Biochemist: The target is a bacterial DUF4911 domain-containing protein, and the binder is a 69-residue minibinder.

Target sequence: MKKSYEFLIQSKREDIDFINKIVEAYEGAGVVRTLDPIKGIISVISTDDFKDFMRDVLVDLGKKWVDLEIIEEGAWKGTL

Starting binder: SNKSPQEVLLIIVEILKKAGLPREIRRRVIDRVLRDVDPKNESEEDRKKLERYYKEAKELAKEYKKENQ

Modelled complex:
Amino acid sequence: MKKSYEFLIQSKREDIDFINKIVEAYEGAGVVRTLDPIKGIISVISTDDFKDFMRDVLVDLGKKWVDLEIIEEGAWKGTL
Amino acid sequence: SNKSPQEVLLIIVEILKKAGLPREIRRRVIDRVLRDVDPKNESEEDRKKLERYYKEAKELAKEYKKENQ
């Protein structure tokens, strides 16, 4: 049984749209939700199958392209 | 061009998606750009890298459409 996996992310407000679009370009690996558009807090919901791949994408994004910190990650607890 | 590196990468993504390239191929292109280009580096060399990736995406899309028409 596949289980959802969530990354809670602190970024900058001006970077949210770019992060959304990059994650969406990896169709099926994750879905992005904006939790606080002013503070730049977003959630990326992935799966156990794709969590390591998605973590790598997020880490790569945060190296040079955007300010991005994974605050918390784990089994998805929320609603869409 | 006066487009930002972020804007250029998103254009690359759109080109590949509109051409119908498989997700795994699009992933590899995006990964290479993210790792090879420093968007905060204003050197002419980094601008040329990004332009090269843009041209490669256009050629890949053109070739893919031709093979899958």

Where do they meet?

Structural biologist: Two binder helices and a loop cover a largely hydrophobic target surface including F18, I22, Y26, L61 and W65, bordered by charged E27, D60, K64 and D67. All structures and outcomes here are computed, with no experimental confirmation.

Biochemist: Take the best design so far as the baseline. How does the Q6H, I11E variant compare?

Structural biologist: It is predicted to bind about as well, so the start remains the baseline. In the first helix, histidine reproduces glutamine's packing against target F18 and W65 and its hydrogen bond to the W65 backbone. Position 11 has no consistent target contact either way.

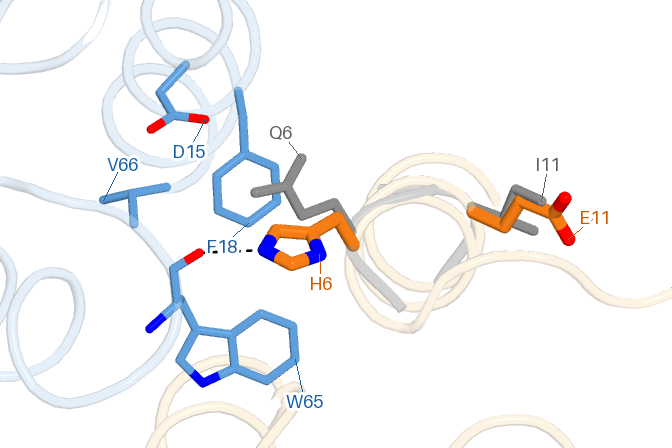
Q6H and I11E with target F18 and W65, showing old side chains in gray, new ones in orange and target residues in blue. Each close-up shows one of several predicted models, with close polar atoms joined by dashes; the text goes by what most predictions agree on, which may be fewer bonds.

Biochemist: What happens with V37Y and P39A?

Structural biologist: Predicted binding improves, and both enter the baseline. These loop positions still touch target W65. Position 37 loses its backbone hydrogen bond there, while A39 gains a backbone-to-backbone bond with target K64. Alanine has the amide hydrogen proline lacks, and tyrosine offers more surface, so either could help.

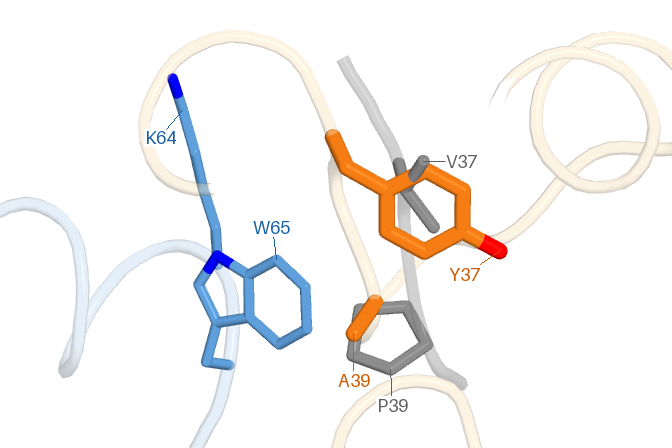
V37Y and P39A beside target K64 and W65.

Biochemist: Would L9M with D31F be worth keeping?

Structural biologist: No, modelled binding declines. Methionine retains leucine's contacts with target F18, I22 and W65. In the second helix, phenylalanine reaches target F53, D56 and V57, but cannot make aspartate's side-chain hydrogen bond to target Y26, which may be the cost.

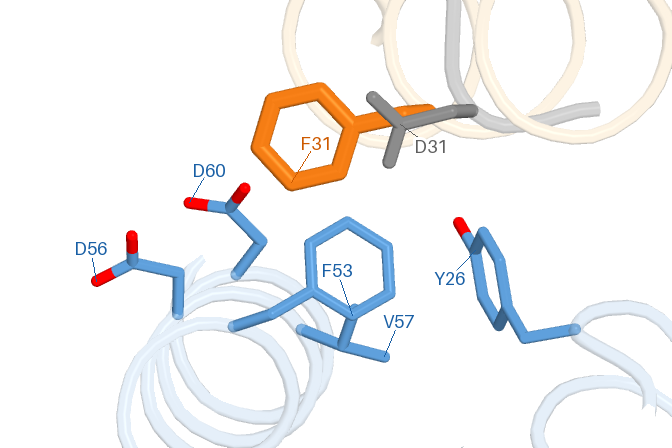
D31F among target Y26, F53, D56 and V57.

Biochemist: Would Q6H with D38N bind more weakly or more strongly?

Structural biologist: Probably neither; the predictions are roughly equal, and the baseline stands. Histidine again substitutes for glutamine, and loop residue 38 rests against target K64 with or without its charge.

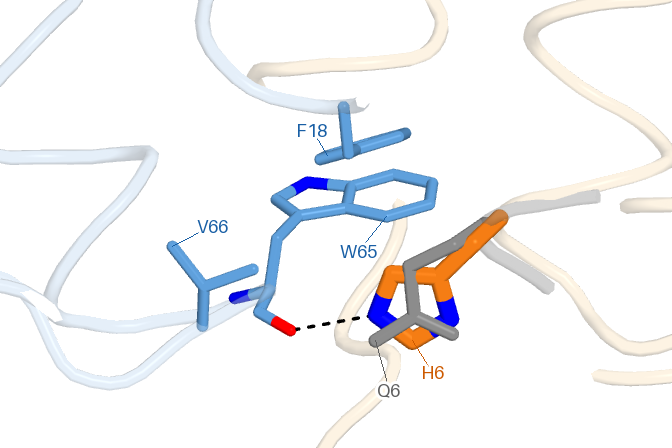
Q6H near target F18, W65 and V66.

Biochemist: What is the effect of R23T with L34V?

Structural biologist: Neutral, as predicted binding goes, so neither is kept. Threonine still touches target E27 and adds a hydrogen bond. The shorter valine keeps target L61 and the backbone bond to W65, but gives up packing against V57 and W65.

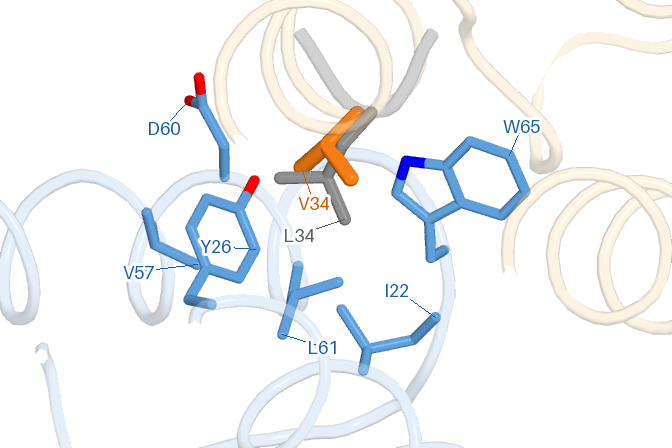
L34V with target V57, L61 and W65.

Biochemist: Can you tell me whether R26Y with K40D damages the interface?

Structural biologist: Yes, predicted binding suffers greatly. Binder R26 loses its salt bridge to target E27. In the baseline loop, K40 lies along target K63 through V66, hydrogen-bonds to the G62 and V66 backbones and pairs with D67. Aspartate retains only a backbone bond to target K64. Both lost charge pairs plausibly matter.

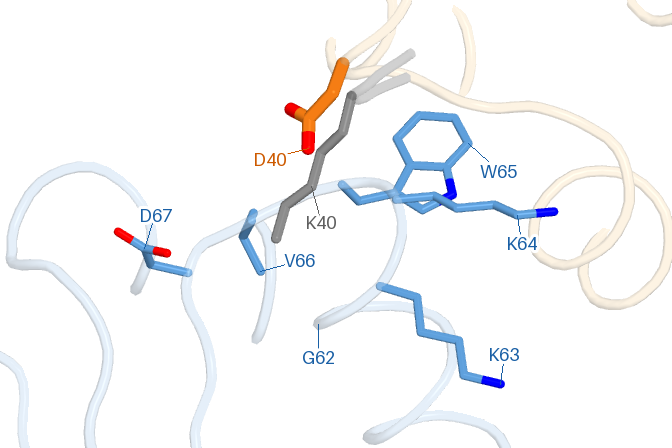
K40D beside target G62 through D67.

Biochemist: How does I30L with K40D compare with the baseline?

Structural biologist: It is predicted to bind more weakly. Leucine keeps target Y26 and adds A25, whereas D40 only grazes target K63 and K64. Losing lysine's network seems the likelier cause.

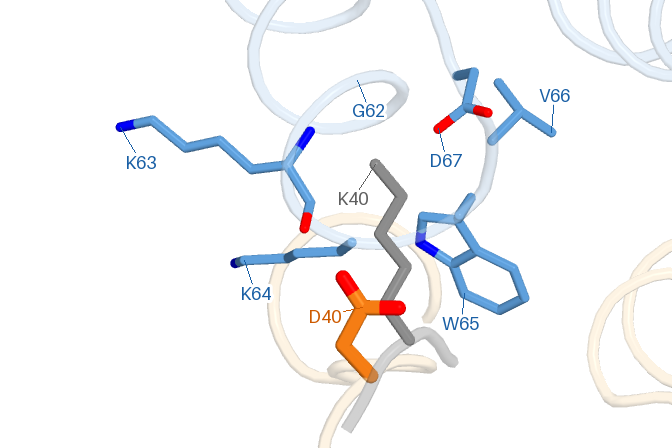
K40D with target K63, K64 and D67.

Biochemist: What happens when the binder carries V33Y and L34I?

Structural biologist: Computed binding deteriorates sharply. Despite its size, tyrosine hardly meets target W65, where valine sits in contact. Isoleucine keeps target L61 and W65 and trades V57 for Y26. Since position 34 tolerates valine, I suspect the tyrosine fits poorly, though it is not isolated.

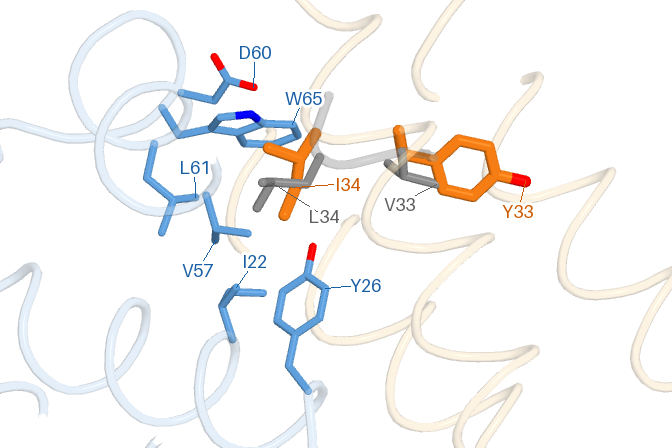
V33Y and L34I near target Y26, L61 and W65.

Biochemist: Are R27W and I30F worth adopting?

Structural biologist: Not especially; predicted binding barely changes. Tryptophan exchanges a hydrogen bond to the target E27 backbone for contact with A29, F50 and F53, and phenylalanine adds target A25. Binder V33 and L34 stop packing against target W65, perhaps cancelling those gains.

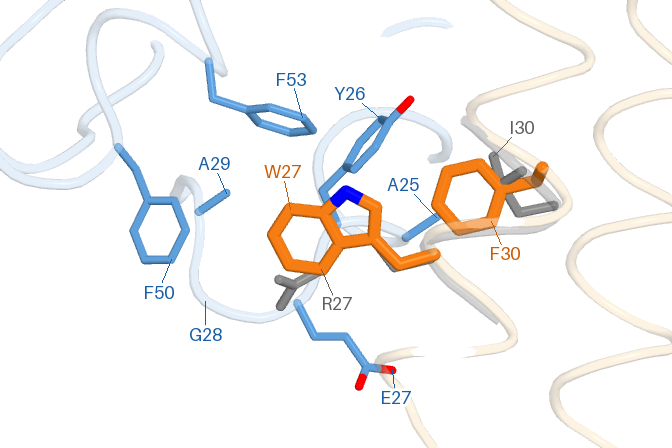
R27W and I30F with target A25, Y26, F50 and F53.

Biochemist: Is D31R with K40N weaker or stronger?

Structural biologist: Much weaker, by the prediction. Arginine leaves target Y26 and forms salt bridges with D56 and D60, while asparagine preserves only the backbone bond to target K64. The new charge pairs apparently cannot repay those losses.

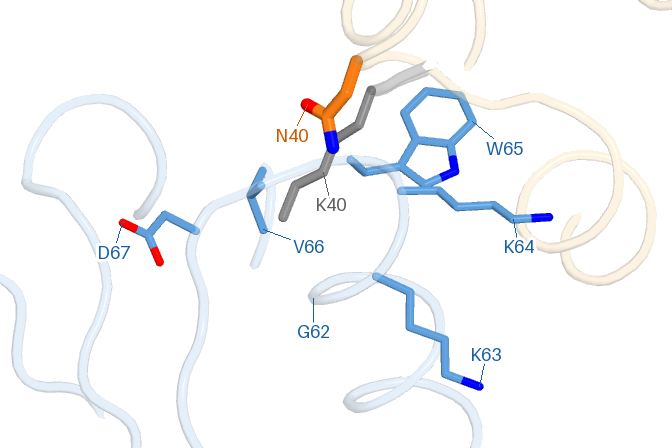
K40N beside target G62 through D67.

Biochemist: And the effect of R27K with Y37K, briefly?

Structural biologist: Strongly negative in the model. Binder K27 drops the bond to the target E27 backbone and pairs with D56. Binder K37 gains a backbone bond to target K64 but leaves W65, and binder L9 loses target F18. Reduced cover over these aromatic residues may be responsible.

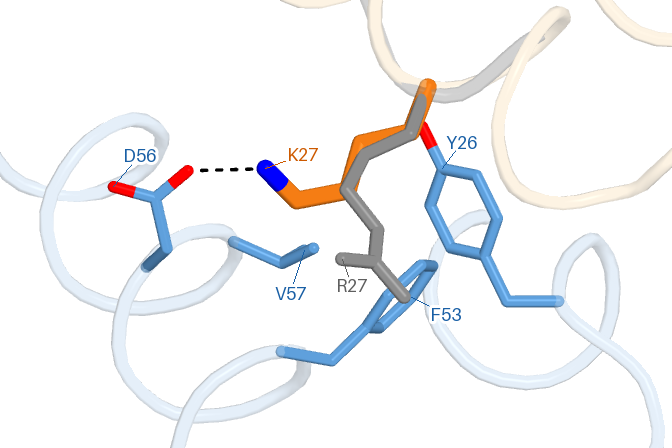
R27K with target Y26, F53, D56 and V57, the old binder laid onto the new pose.

Biochemist: Does L10I with R23K damage the interface?

Structural biologist: No, binding is expected to hold, and the baseline stays. Isoleucine keeps target F18 and K21 while losing I22, and lysine lies against target E27 as arginine does.

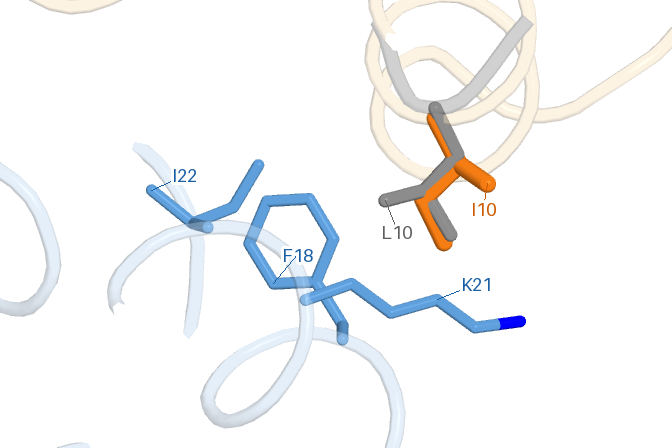
L10I near target F18, K21 and I22.

Biochemist: Describe how the L34Q, Y37E variant binds.

Structural biologist: Far more weakly than the baseline, the prediction says. It cannot be placed reliably, so its contacts are unknown. In the baseline, L34 covers target V57, L61 and W65, and binder Y37 also covers W65. Polar replacements presumably suit that greasy patch badly.

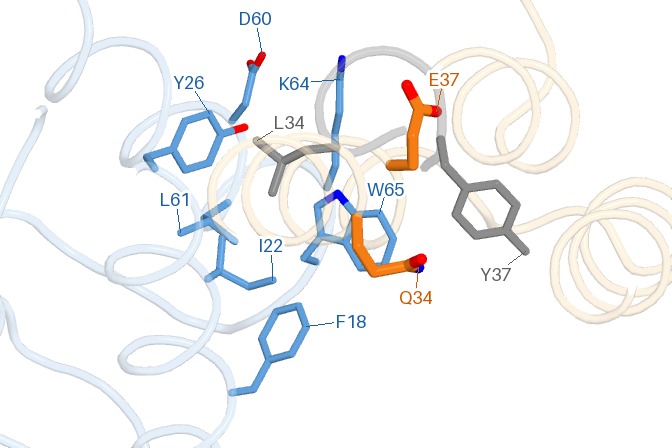
L34Q and Y37E with target L61 and W65, the variant laid onto the earlier design's pose.

Biochemist: What happens with V13A and R23K?

Structural biologist: Predicted binding deteriorates. Alanine scarcely reaches target A25, valine's packing partner, while lysine keeps target E27. R23K also appears in a neutral variant, which points to the shortened side chain at 13.

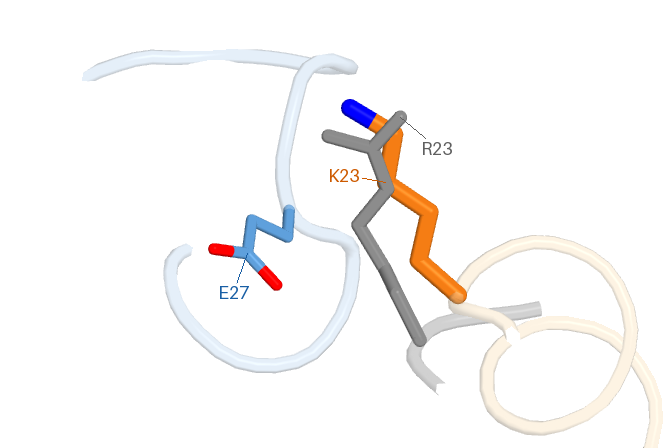
R23K beside target E27.

Biochemist: Would you keep Q6F with K40Q?

Structural biologist: No, modelled binding declines steeply. Phenylalanine still contacts target F18 and W65 but cannot hydrogen-bond to the W65 backbone. Glutamine at 40 stays against target K64 and W65, without the D67 salt bridge or the bonds to G62 and V66. Either loss could contribute.

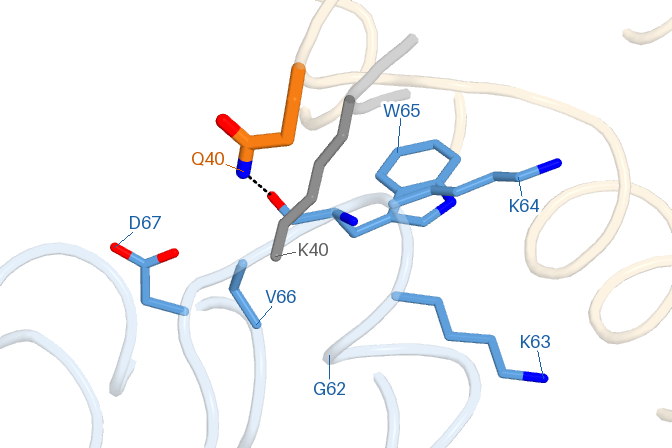
K40Q with target K64, W65 and D67.

Biochemist: Would Q6K with I30K be weaker or stronger?

Structural biologist: Much weaker is the prediction. Binder K6 swaps its bond to the target W65 backbone for a salt bridge with D15. Binder K30 stays against target Y26 and bonds to the I22 and A25 backbones. Burying a charge in isoleucine's place may cost more than those bonds return.

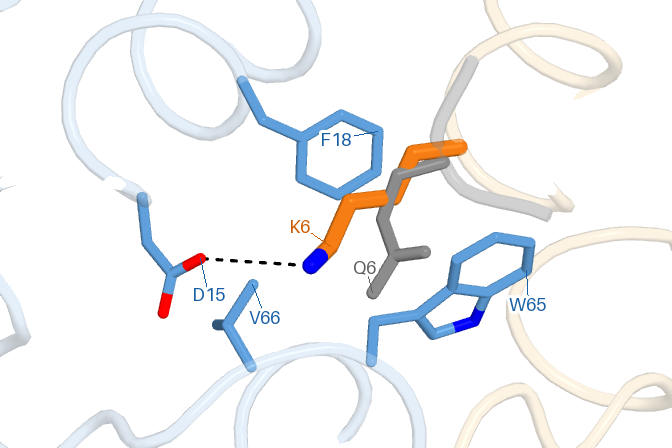
Q6K near target D15, F18 and W65.

Biochemist: What is the effect of I30K with R35M?

Structural biologist: Very negative for predicted binding, with no dependable placement to read contacts from. Methionine cannot make arginine's salt bridge to target D60, and lysine again replaces a hydrophobic partner of target Y26. Both are plausible causes.

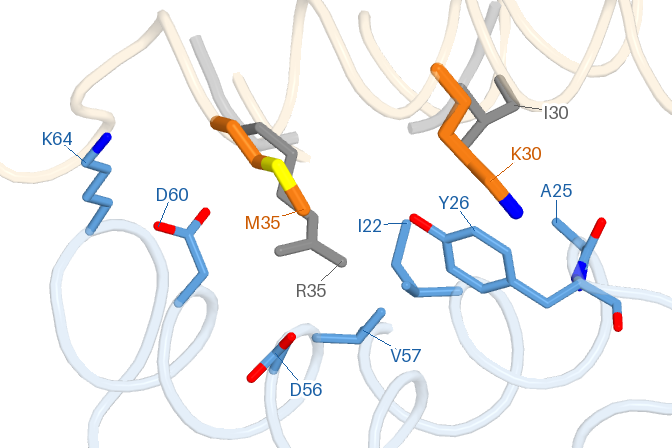
I30K and R35M with target Y26, D56, V57 and D60.

Biochemist: Does Q6Y with D31S damage the interface?

Structural biologist: No, predicted binding benefits, and both join the baseline. Tyrosine puts a ring against target F18 and W65 while retaining the hydrogen bond to the W65 backbone. Serine keeps a hydrogen bond to target Y26 and adds another through its backbone. Elsewhere, binder K17 pairs with target E27 and binder R27 reaches target F50. Neither mutation can be credited alone.

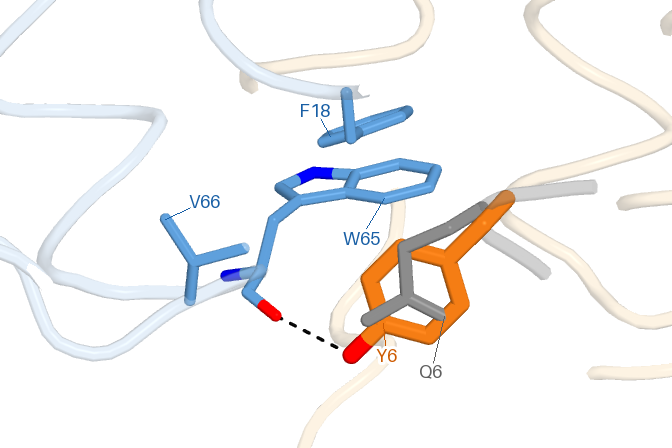
Q6Y beside target F18, W65 and V66.

Biochemist: Which design is best overall?

Structural biologist: The one carrying Q6Y, D31S, V37Y and P39A, with a confidently modelled interface and far better predicted binding than the start.

Its sequence: SNKSPYEVLLIIVEILKKAGLPREIRRRVISRVLRDYDAKNESEEDRKKLERYYKEAKELAKEYKKENQ

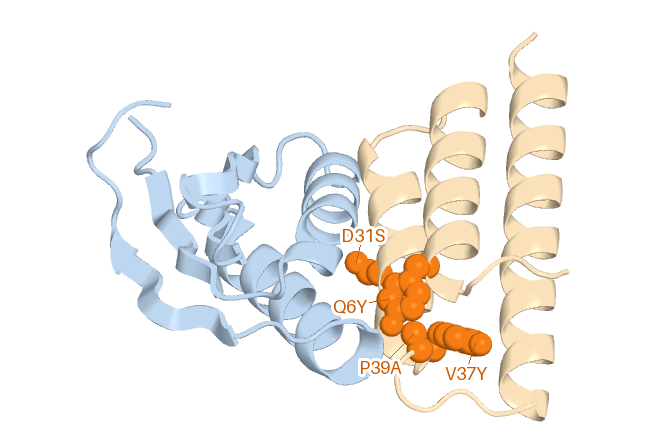
The final complex, with the target pale blue, the binder pale orange and side chains differing from the start as orange spheres.

Biochemist: So what does this target want from a binder?

Structural biologist: The predictions favor enclosing target W65 with hydrophobic or aromatic side chains at binder positions 6, 9, 33, 34 and 37, with position 6 also able to hydrogen-bond. They favor valine at 13 against target A25, a hydrophobic residue at 30 and a small hydrogen-bonding one at 31 beside target Y26, and arginine at 26 facing target E27. In the loop, they favor a free backbone amide at 39 and lysine at 40 reaching target D67. Position 23 seems tolerant.

Because the mutations come in pairs, these are inferences. Still, predicted binding falls in every variant that replaces binder K40 or puts a charge at 30 or 37. Bulk at 31 or 33 also looks risky, and extra contacts alone promise no gain.